# A minibinder against a pyridoxamine 5'-phosphate oxidase domain protein

The target was a pyridoxamine 5'-phosphate oxidase N-terminal domain-containing protein from Actinomycetes.

Target sequence: MTDETARTIIDANSYLTLATADADGKPWATPVWFAADEYTDFIWLSRPTTRHSTNIAARPDVGIVVFDSTVPINQGQAVYVEAVAGEVPAAEVERAVAVFSARSVARGGRPYRAADVVEPAGFRLYRARAVAHYVLDAHDSRVPVAPGRKASGPAR

Starting binder sequence: HNSEREAEFLEVLEAFAEEFAQLMEEFQQLLGQGLSKEEYHDLMFDAMDEFFDNMEGFADDYPEYEKEFAELEDELEAEFIAFDAFVADFFKN

Here is the predicted structure of the unmutated complex.
């Protein structure tokens, strides 16, 4: 299924490319190391004063690409995501940091705690919540997919 | 005068970029010195919080260059995160 293709690409890659714009619409693209929650929330760590974070504060609509750089030329695969981004609200930090920490540990990195991403710490958690996902079909056309959709029973 | 402010700003930017490069070199030298993964990451993260806090504090003195400071911070944060991922690979083996 194309949904499984998107899940595989998201699971296999440590970085996403985040596309933001300032209030005037000037674009900016930056890589971030991320964890995915249910393939719908993309979570990363940043300082609020970075360019992409100030852009998000001004214009929360972002684009995301997760690109599999390990495939041969002409076999490239990517997930394209339209999302709304922002700093993770205080009430949601415990879940979001647990997801980010589990991904970090799985990759050989440090565990993270809520104290690492709330005052007085300078880093914060950010989240982009997907409103749409796409992959390329065999003809290089972007087709919508739903990698976060829970499987129903077979009668659906 | 504008040209004097610009020269002062560029010197401050260069000083922070140099300090960042020195911190990355120190972190790399510490990799072989017997710290646990957790000790290493806590030391590195604390130093980076201090570095970025200081840079952000200086940026308040140069509001006309707010965008340029944000661009440098974006670049240095990306470099730090890439270095942290390299460190994770080091400790994984």
């Amino acid at each position: 299924m194309t949904d499984e293709t998107a899940r595989t690409i998201i699971d296999a890659n440590s970085y996403l490319t985040l596309a933001t714009a300032d209030a005037d619409g000037k674009p900016w693209a930056t890589p971030v190391w991320f964890a995915a929650d249910e393939y719908t929330d993309f979570i990363w760590l940043s300082r609020p004063t970075t360019r992409h974070s100030t852009n998000i504060a001004a214009r929360p609509d972002v684009g995301i690409v997760v690109f599999d750089s390990t495939v041969p030329i002409n076999q490239g695969q990517a997930v394209y995501v339209e999302a709304v981004a922002g700093e993770v609200p205080a009430a949601e930090v415990e879940r979001a940091v647990a997801v980010f920490s589990a991904r970090s540990v799985a990759r050989g990195g440090r565990p993270y705690r809520a104290a690492d991403v709330v005052e007085p710490a300078g880093f914060r958690l950010y989240r982009a919540r997907a409103v749409a996902h796409y992959v390329l079909d065999a003809h290089d056309s972007r087709v919508p997919v739903a990698p976060g959709r829970k499987a129903s029973g077979p009668a659906r | 005068h504008n040209s004097e402010r610009e020269a002062e700003f560029l010197e401050v930017l260069e000083a922070f970029a140099e300090e960042f490069a020195q911190l990355m070199e120190e972190f790399q030298q510490l990799l072989g010195q017997g710290l646990s993964k957790e000790e290493y990451h806590d030391l590195m993260f604390d130093a980076m919080d201090e570095f970025f806090d200081n840079m952000e504090g200086f940026a308040d003195d140069y509001p006309e260059y707010e965008k340029e400071f944000a661009e440098l911070e974006d670049e240095l944060e990306a470099e730090f995160i890439a270095f942290d991922a390299f460190v994770a690979d080091f400790f994984k083996n």

All structures and binding effects described here were computed, and none was measured.

## The target's Arg47 loop and its neighbours

With lysine 37 to arginine, glutamate 56 to glutamine and aspartate 74 to isoleucine introduced into the binder, predicted affinity fell sharply. The mutant could not be docked reliably, so only the old contacts offered clues. Asp74, on the binder's third helix, had hydrogen-bonded to the target's Trp28 and His52 and to the backbone of Arg51 and His52, which an isoleucine side chain cannot do. On the second helix, Glu56 had formed a salt bridge with target Arg47, and Lys37 had bonded to the backbone of Gly108 and Gly109. The starting design remained the incumbent, the best so far.

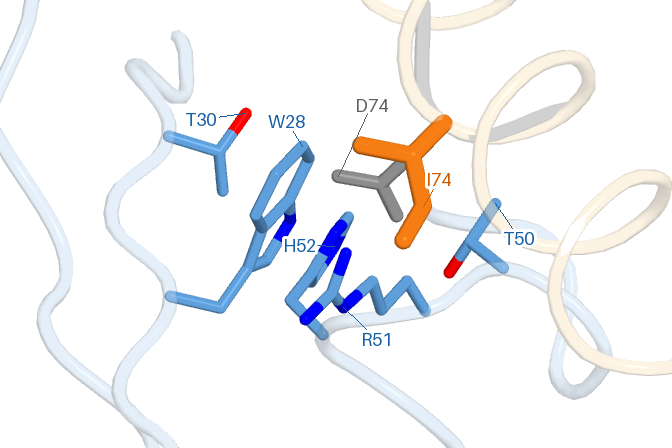
Aspartate 74 to isoleucine, overlaid on the earlier pose near Trp28, Arg51 and His52, with the old side chain gray, the new one orange and target residues blue. Dashes in these pictures mark polar contacts in a single prediction; the discussion ignores those that don't recur across predictions.

After glutamate 56 to tryptophan and glutamate 73 to aspartate, the binder was predicted to hold the target far more loosely than the incumbent did. Both glutamates had engaged the target's Arg47 and Thr49. No dependable pose emerged, but tryptophan removed a charge that aspartate kept, making it the likelier culprit.

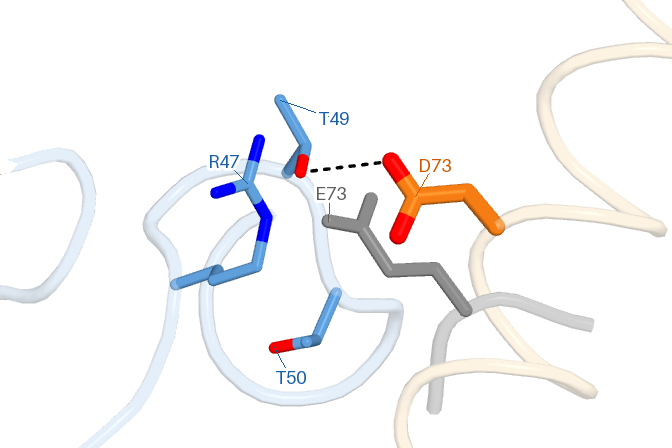
Glutamate 73 to aspartate beside target Arg47, Thr49 and Thr50.

Aspartate 42 to glutamate, alanine 70 to glycine and glutamate 71 to aspartate, against the incumbent: much weaker predicted binding, with an uncertain pose. The acids had paired with the target's Arg110 and Arg51 respectively, while Ala70 had rested against Arg51 and shared a backbone hydrogen bond with it. Charge was conserved, so altered reach or glycine's loosening of the helix may have been responsible.

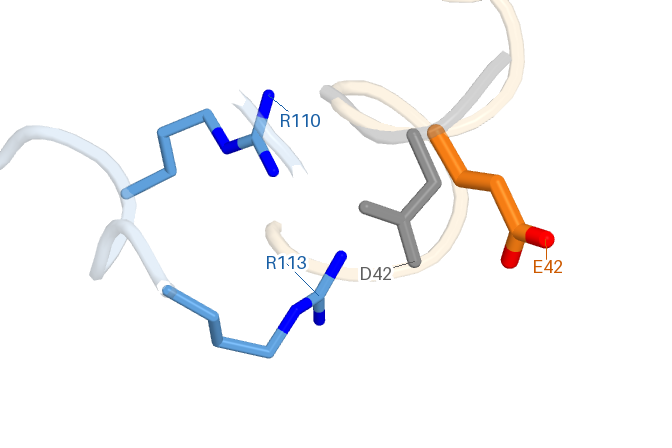
Aspartate 42 to glutamate, overlaid on the earlier pose near target Arg110 and Arg113.

Consider glutamate 56 to histidine, lysine 67 to tyrosine and isoleucine 81 to valine. Relative to the incumbent, computed affinity was greatly lowered, and placement became unreliable. The replacements removed the charges that had paired Glu56 with target Arg47 and Lys67 with target Asp22, and shortened a side chain lying against target Trp33.

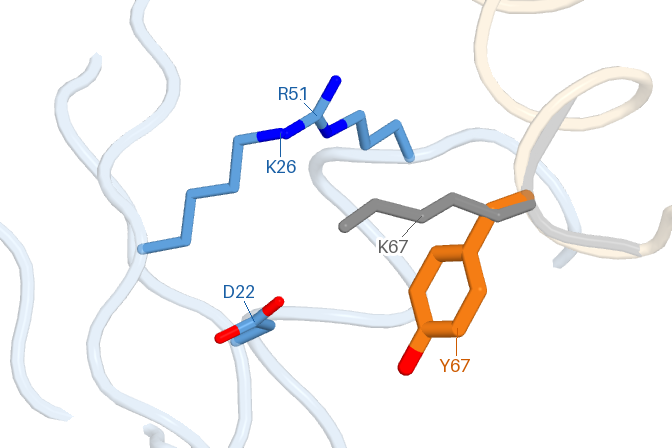
Lysine 67 to tyrosine, overlaid on the earlier pose near target Asp22, Lys26 and Arg51.

The modelled interface after phenylalanine 45 to glutamate and aspartate 74 to isoleucine was plausibly far less stable, with no settled pose. Phe45 had nestled against the target's Leu45, Tyr112 and Phe123. The mutant probably mismatched both sites, offering a charge to a hydrophobic patch and a hydrocarbon to hydrogen-bond donors.

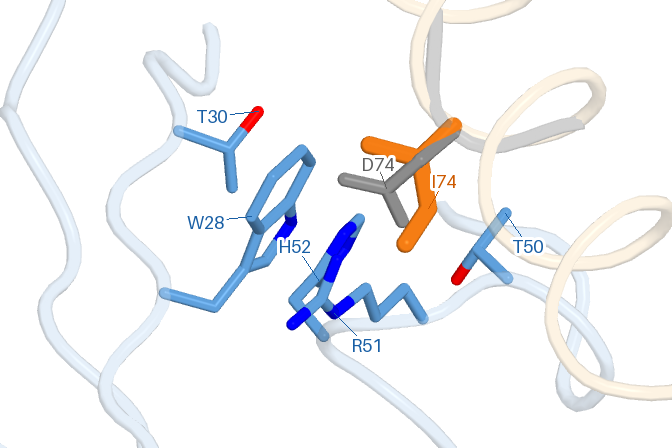
Aspartate 74 to isoleucine, overlaid on the earlier pose among target Trp28, Thr30, Thr50, Arg51 and His52.

For glutamate 56 to lysine, glutamate 77 to glycine and aspartate 84 to glutamine, the direction of predicted binding was steeply downward. No trustworthy complex was obtained. Lysine presumably repelled the target's Arg47, and glycine could not reproduce the hydrogen bonds from Glu77 to target Ser46 and the Arg47 backbone. Asp84 had only grazed target Tyr112.

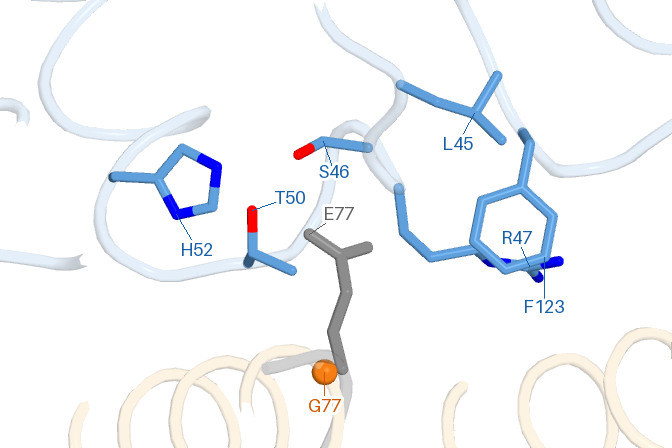
Glutamate 77 to glycine, overlaid on the earlier pose near target Ser46, Arg47 and Thr50.

With aspartate 49 to arginine, glutamate 77 to aspartate and phenylalanine 91 to tryptophan introduced, expected affinity dropped greatly and the pose was left in doubt. Arginine reversed a charge that had paired with the target's Arg47, and Asp77 may have been too short to reach target Ser46. Phe91 had scarcely met the target.

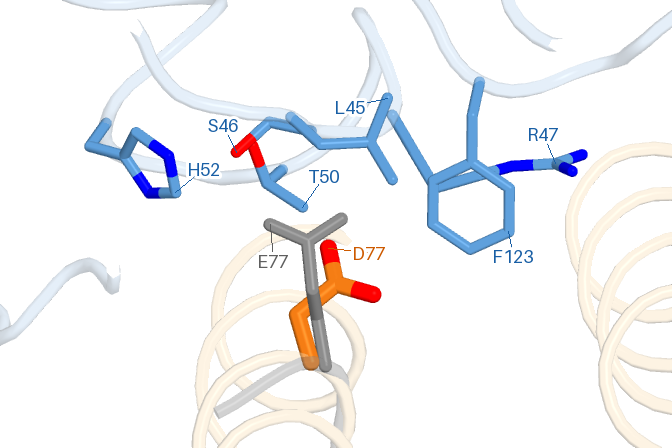
Glutamate 77 to aspartate, overlaid on the earlier pose near target Ser46, Arg47 and Thr50.

## The surface around target Phe123

After phenylalanine 45 to tryptophan, glutamate 73 to aspartate and alanine 85 to histidine, the binder was predicted to hold the target far more tightly than the incumbent did. Trp45 kept the contacts with target Leu45, Tyr112 and Phe123, and its broader ring also reached Arg110. Asp73 preserved the bonds to target Arg47 and Thr49 and added one to the Thr50 backbone. Where Ala85 had merely brushed target Tyr15, His85 lay against Trp33 and hydrogen-bonded to it.

The binder's Glu77 also gained a salt bridge to target Arg47, while Asp42, Asp49 and Asp53 lost theirs to the target's arginines, suggesting that those pairings were dispensable. No replacement could be credited alone, and all were carried into the new incumbent.

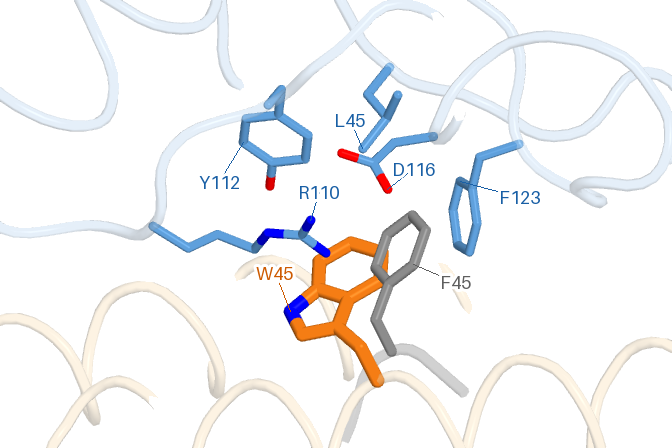
Phenylalanine 45 to tryptophan among target Leu45, Arg110, Tyr112 and Phe123.

Tryptophan 45 to phenylalanine and alanine 82 to glutamate, against the new incumbent: far weaker in prediction, without a credible pose. The reversion presumably surrendered the ring's contact with target Arg110. Yet the starting design had docked with Phe45, so the new charge at position 82, previously just within reach of target Tyr15, may also have mattered.

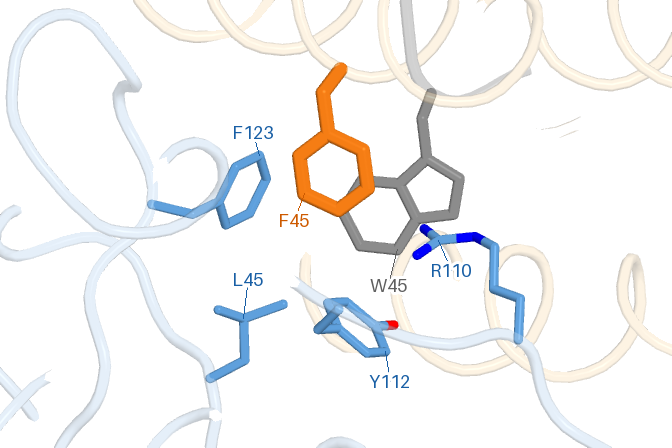
Tryptophan 45 to phenylalanine near target Leu45, Arg110, Tyr112 and Phe123.

Consider phenylalanine 52 to methionine and phenylalanine 80 to isoleucine. Predicted affinity was lowered far below the incumbent's, and docking was inconclusive. Both rings had leaned on the target's Phe123, and Phe52 on Arg47 as well. The replacements were still hydrophobic, which suggested that flat aromatic shape mattered here.

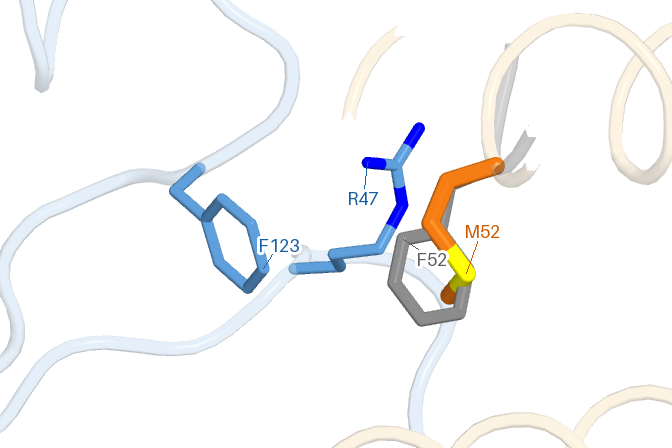
Phenylalanine 52 to methionine beside target Arg47 and Phe123.

## The target's Arg51 helix and adjoining loop

The computed interface after glutamate 56 to glutamine and aspartate 74 to proline was plausibly much less stable, with no firm pose. Glutamine gave up the charge facing target Arg47. Proline could not replace the bonds from Asp74 to target Trp28, Thr30, Arg51 and His52, and may have distorted the binder's helix.

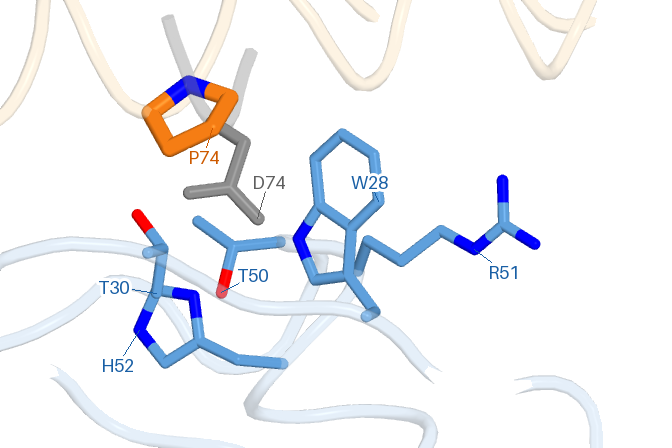
Aspartate 74 to proline near target Trp28, Thr30, Arg51 and His52.

For aspartate 74 to glutamine and glutamate 77 to tryptophan, predicted binding moved sharply downward, and the binder's position was unresolved. Glutamine remained polar but lacked the negative charge that probably suited the backbone amides of target Arg51 and His52. Tryptophan put a bulky ring where Glu77 had bonded to target Ser46 and Arg47.

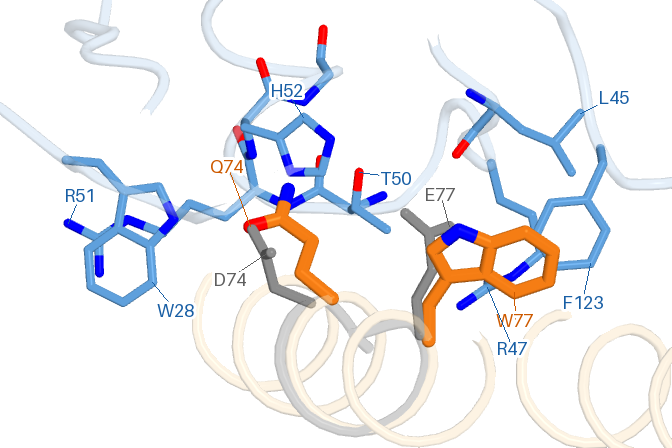
Aspartate 74 to glutamine and glutamate 77 to tryptophan, overlaid on the earlier pose near target Trp28, Arg47, His52 and Phe123.

With phenylalanine 69 to tyrosine and alanine 70 to proline introduced, modelled affinity fell a long way and no convincing pose remained. Phe69 had touched target Thr49, and tyrosine added only a hydroxyl. Proline seemed the greater disturbance, since it could bend the helix where Ala70 bonded to the backbone of target Arg51.

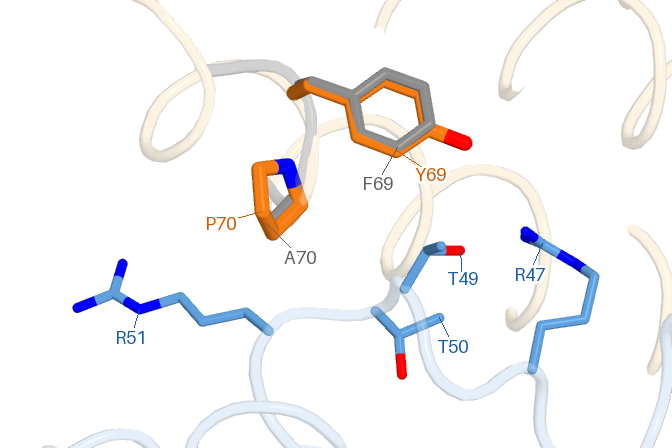
Phenylalanine 69 to tyrosine and alanine 70 to proline, overlaid on the earlier pose near target Thr49 and Arg51.

## The target's Gly108 and Arg47 loops

After lysine 37 to proline and glutamate 56 to aspartate, the binder was expected to grip the target far more loosely than the incumbent did, in no well-defined orientation. Proline removed the side chain that had bonded to the backbone of target Gly108. Aspartate kept the charge of Glu56 but perhaps fell short of target Arg47 and Thr49.

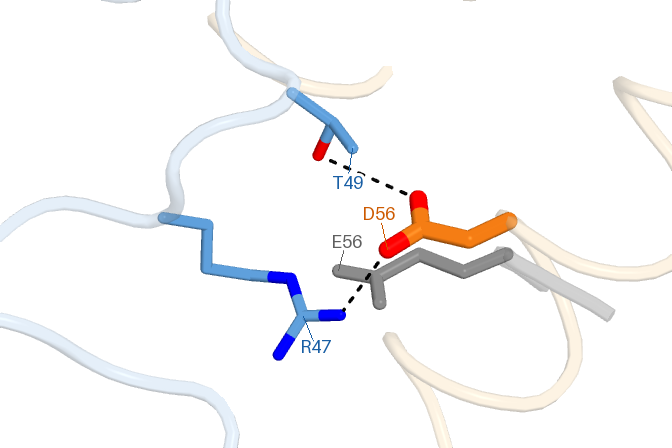
Glutamate 56 to aspartate beside target Arg47 and Thr49.

Histidine 41 to tryptophan and isoleucine 81 to methionine, against the incumbent: stronger predicted binding. His41 had rested on target Arg110, whereas Trp41 spread across Gly109, Arg110 and Pro111. Flexible Met81 settled against target Leu45, which Ile81 had only skimmed. Either may have helped by burying more surface, and both passed into the new incumbent.

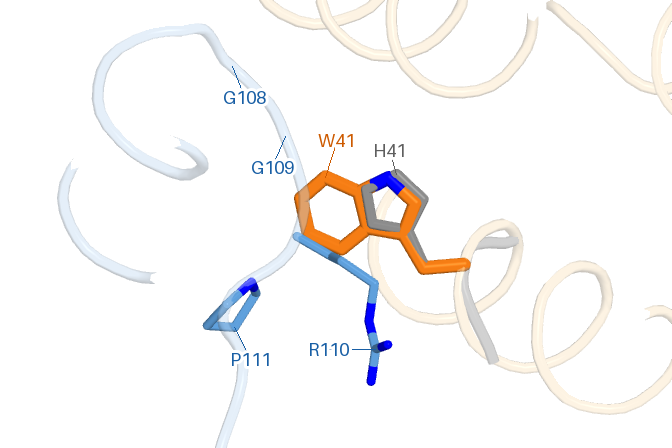
Histidine 41 to tryptophan against the target's Gly108 to Pro111 segment.

## The site between target Trp28 and His52

Consider aspartate 49 to asparagine and aspartate 74 to asparagine. Relative to the incumbent, predicted affinity was greatly lowered. Position 49 made only glancing contact with target Phe123 before and after. Asn74 still touched target Thr50 and Arg51 but lost the hydrogen bonds to Trp28, His52 and the helix backbone, and the backbone bonds from the binder's Ala70 and Asp73 also disappeared. Because asparagine matches aspartate in size, this pointed to a need for the carboxylate at 74.

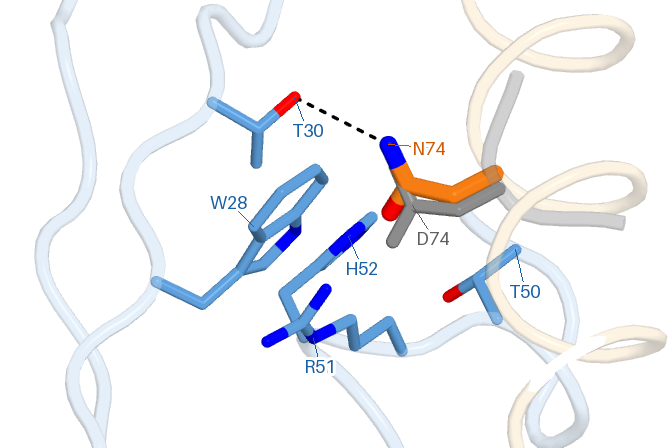
Aspartate 74 to asparagine near target Trp28, Thr50, Arg51 and His52.

The modelled interface after leucine 72 to valine and aspartate 74 to glutamate was plausibly more stable. Glu74 retained the hydrogen bonds of Asp74, added one to target Thr30, and lay against both Trp28 and Thr30. Position 72 made no lasting target contact with either residue, so the longer acid was the likely, though not isolated, cause. Both replacements were kept.

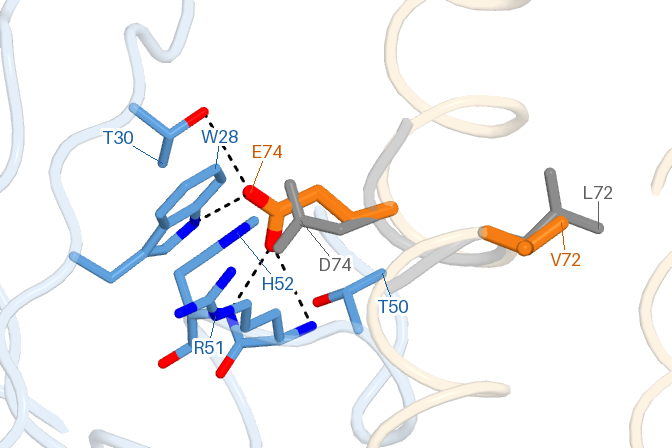
Leucine 72 to valine and aspartate 74 to glutamate, with target Trp28, Thr30, Thr50, Arg51 and His52.

## What the target asked of a binder

That mutant was the best overall, with a confidently modelled interface and far stronger predicted binding than the starting design.

Final binder sequence: HNSEREAEFLEVLEAFAEEFAQLMEEFQQLLGQGLSKEEYWDLMWDAMDEFFDNMEGFADDYPEYEKEFAEVDEELEAEFMAFDHFVADFFKN

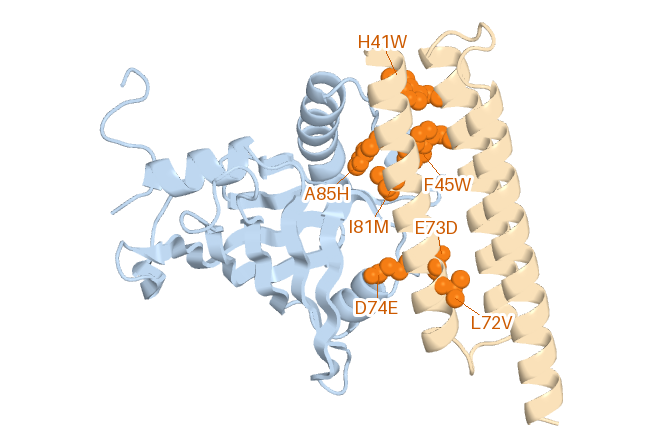
The final complex, with the target pale blue, the binder pale orange and side chains that differ from the start as orange spheres.

The predictions favored a carboxylate at binder position 74, with glutamate reaching the target's Trp28, Thr30, His52 and helix backbone. They also favored acids around the target's Arg47 loop, supplied by Glu56, Asp73 and Glu77. The binder's Lys67 and Glu71 paired with target Asp22 and Arg51, and small Ala70 sat close to the Arg51 backbone.

Elsewhere they favored broad rings: binder Trp41 along the target's Arg110 loop, Trp45 over Leu45 and Tyr112, Phe52 and Phe80 against Phe123, and His85 beside Tyr15 and Trp33. Although replacements were never tested singly, the predictions argued against neutralizing or reversing the central acids, shortening Glu56 or Glu77, stripping aromatic rings from the hydrophobic patch, and putting proline or glycine into the contacting helices.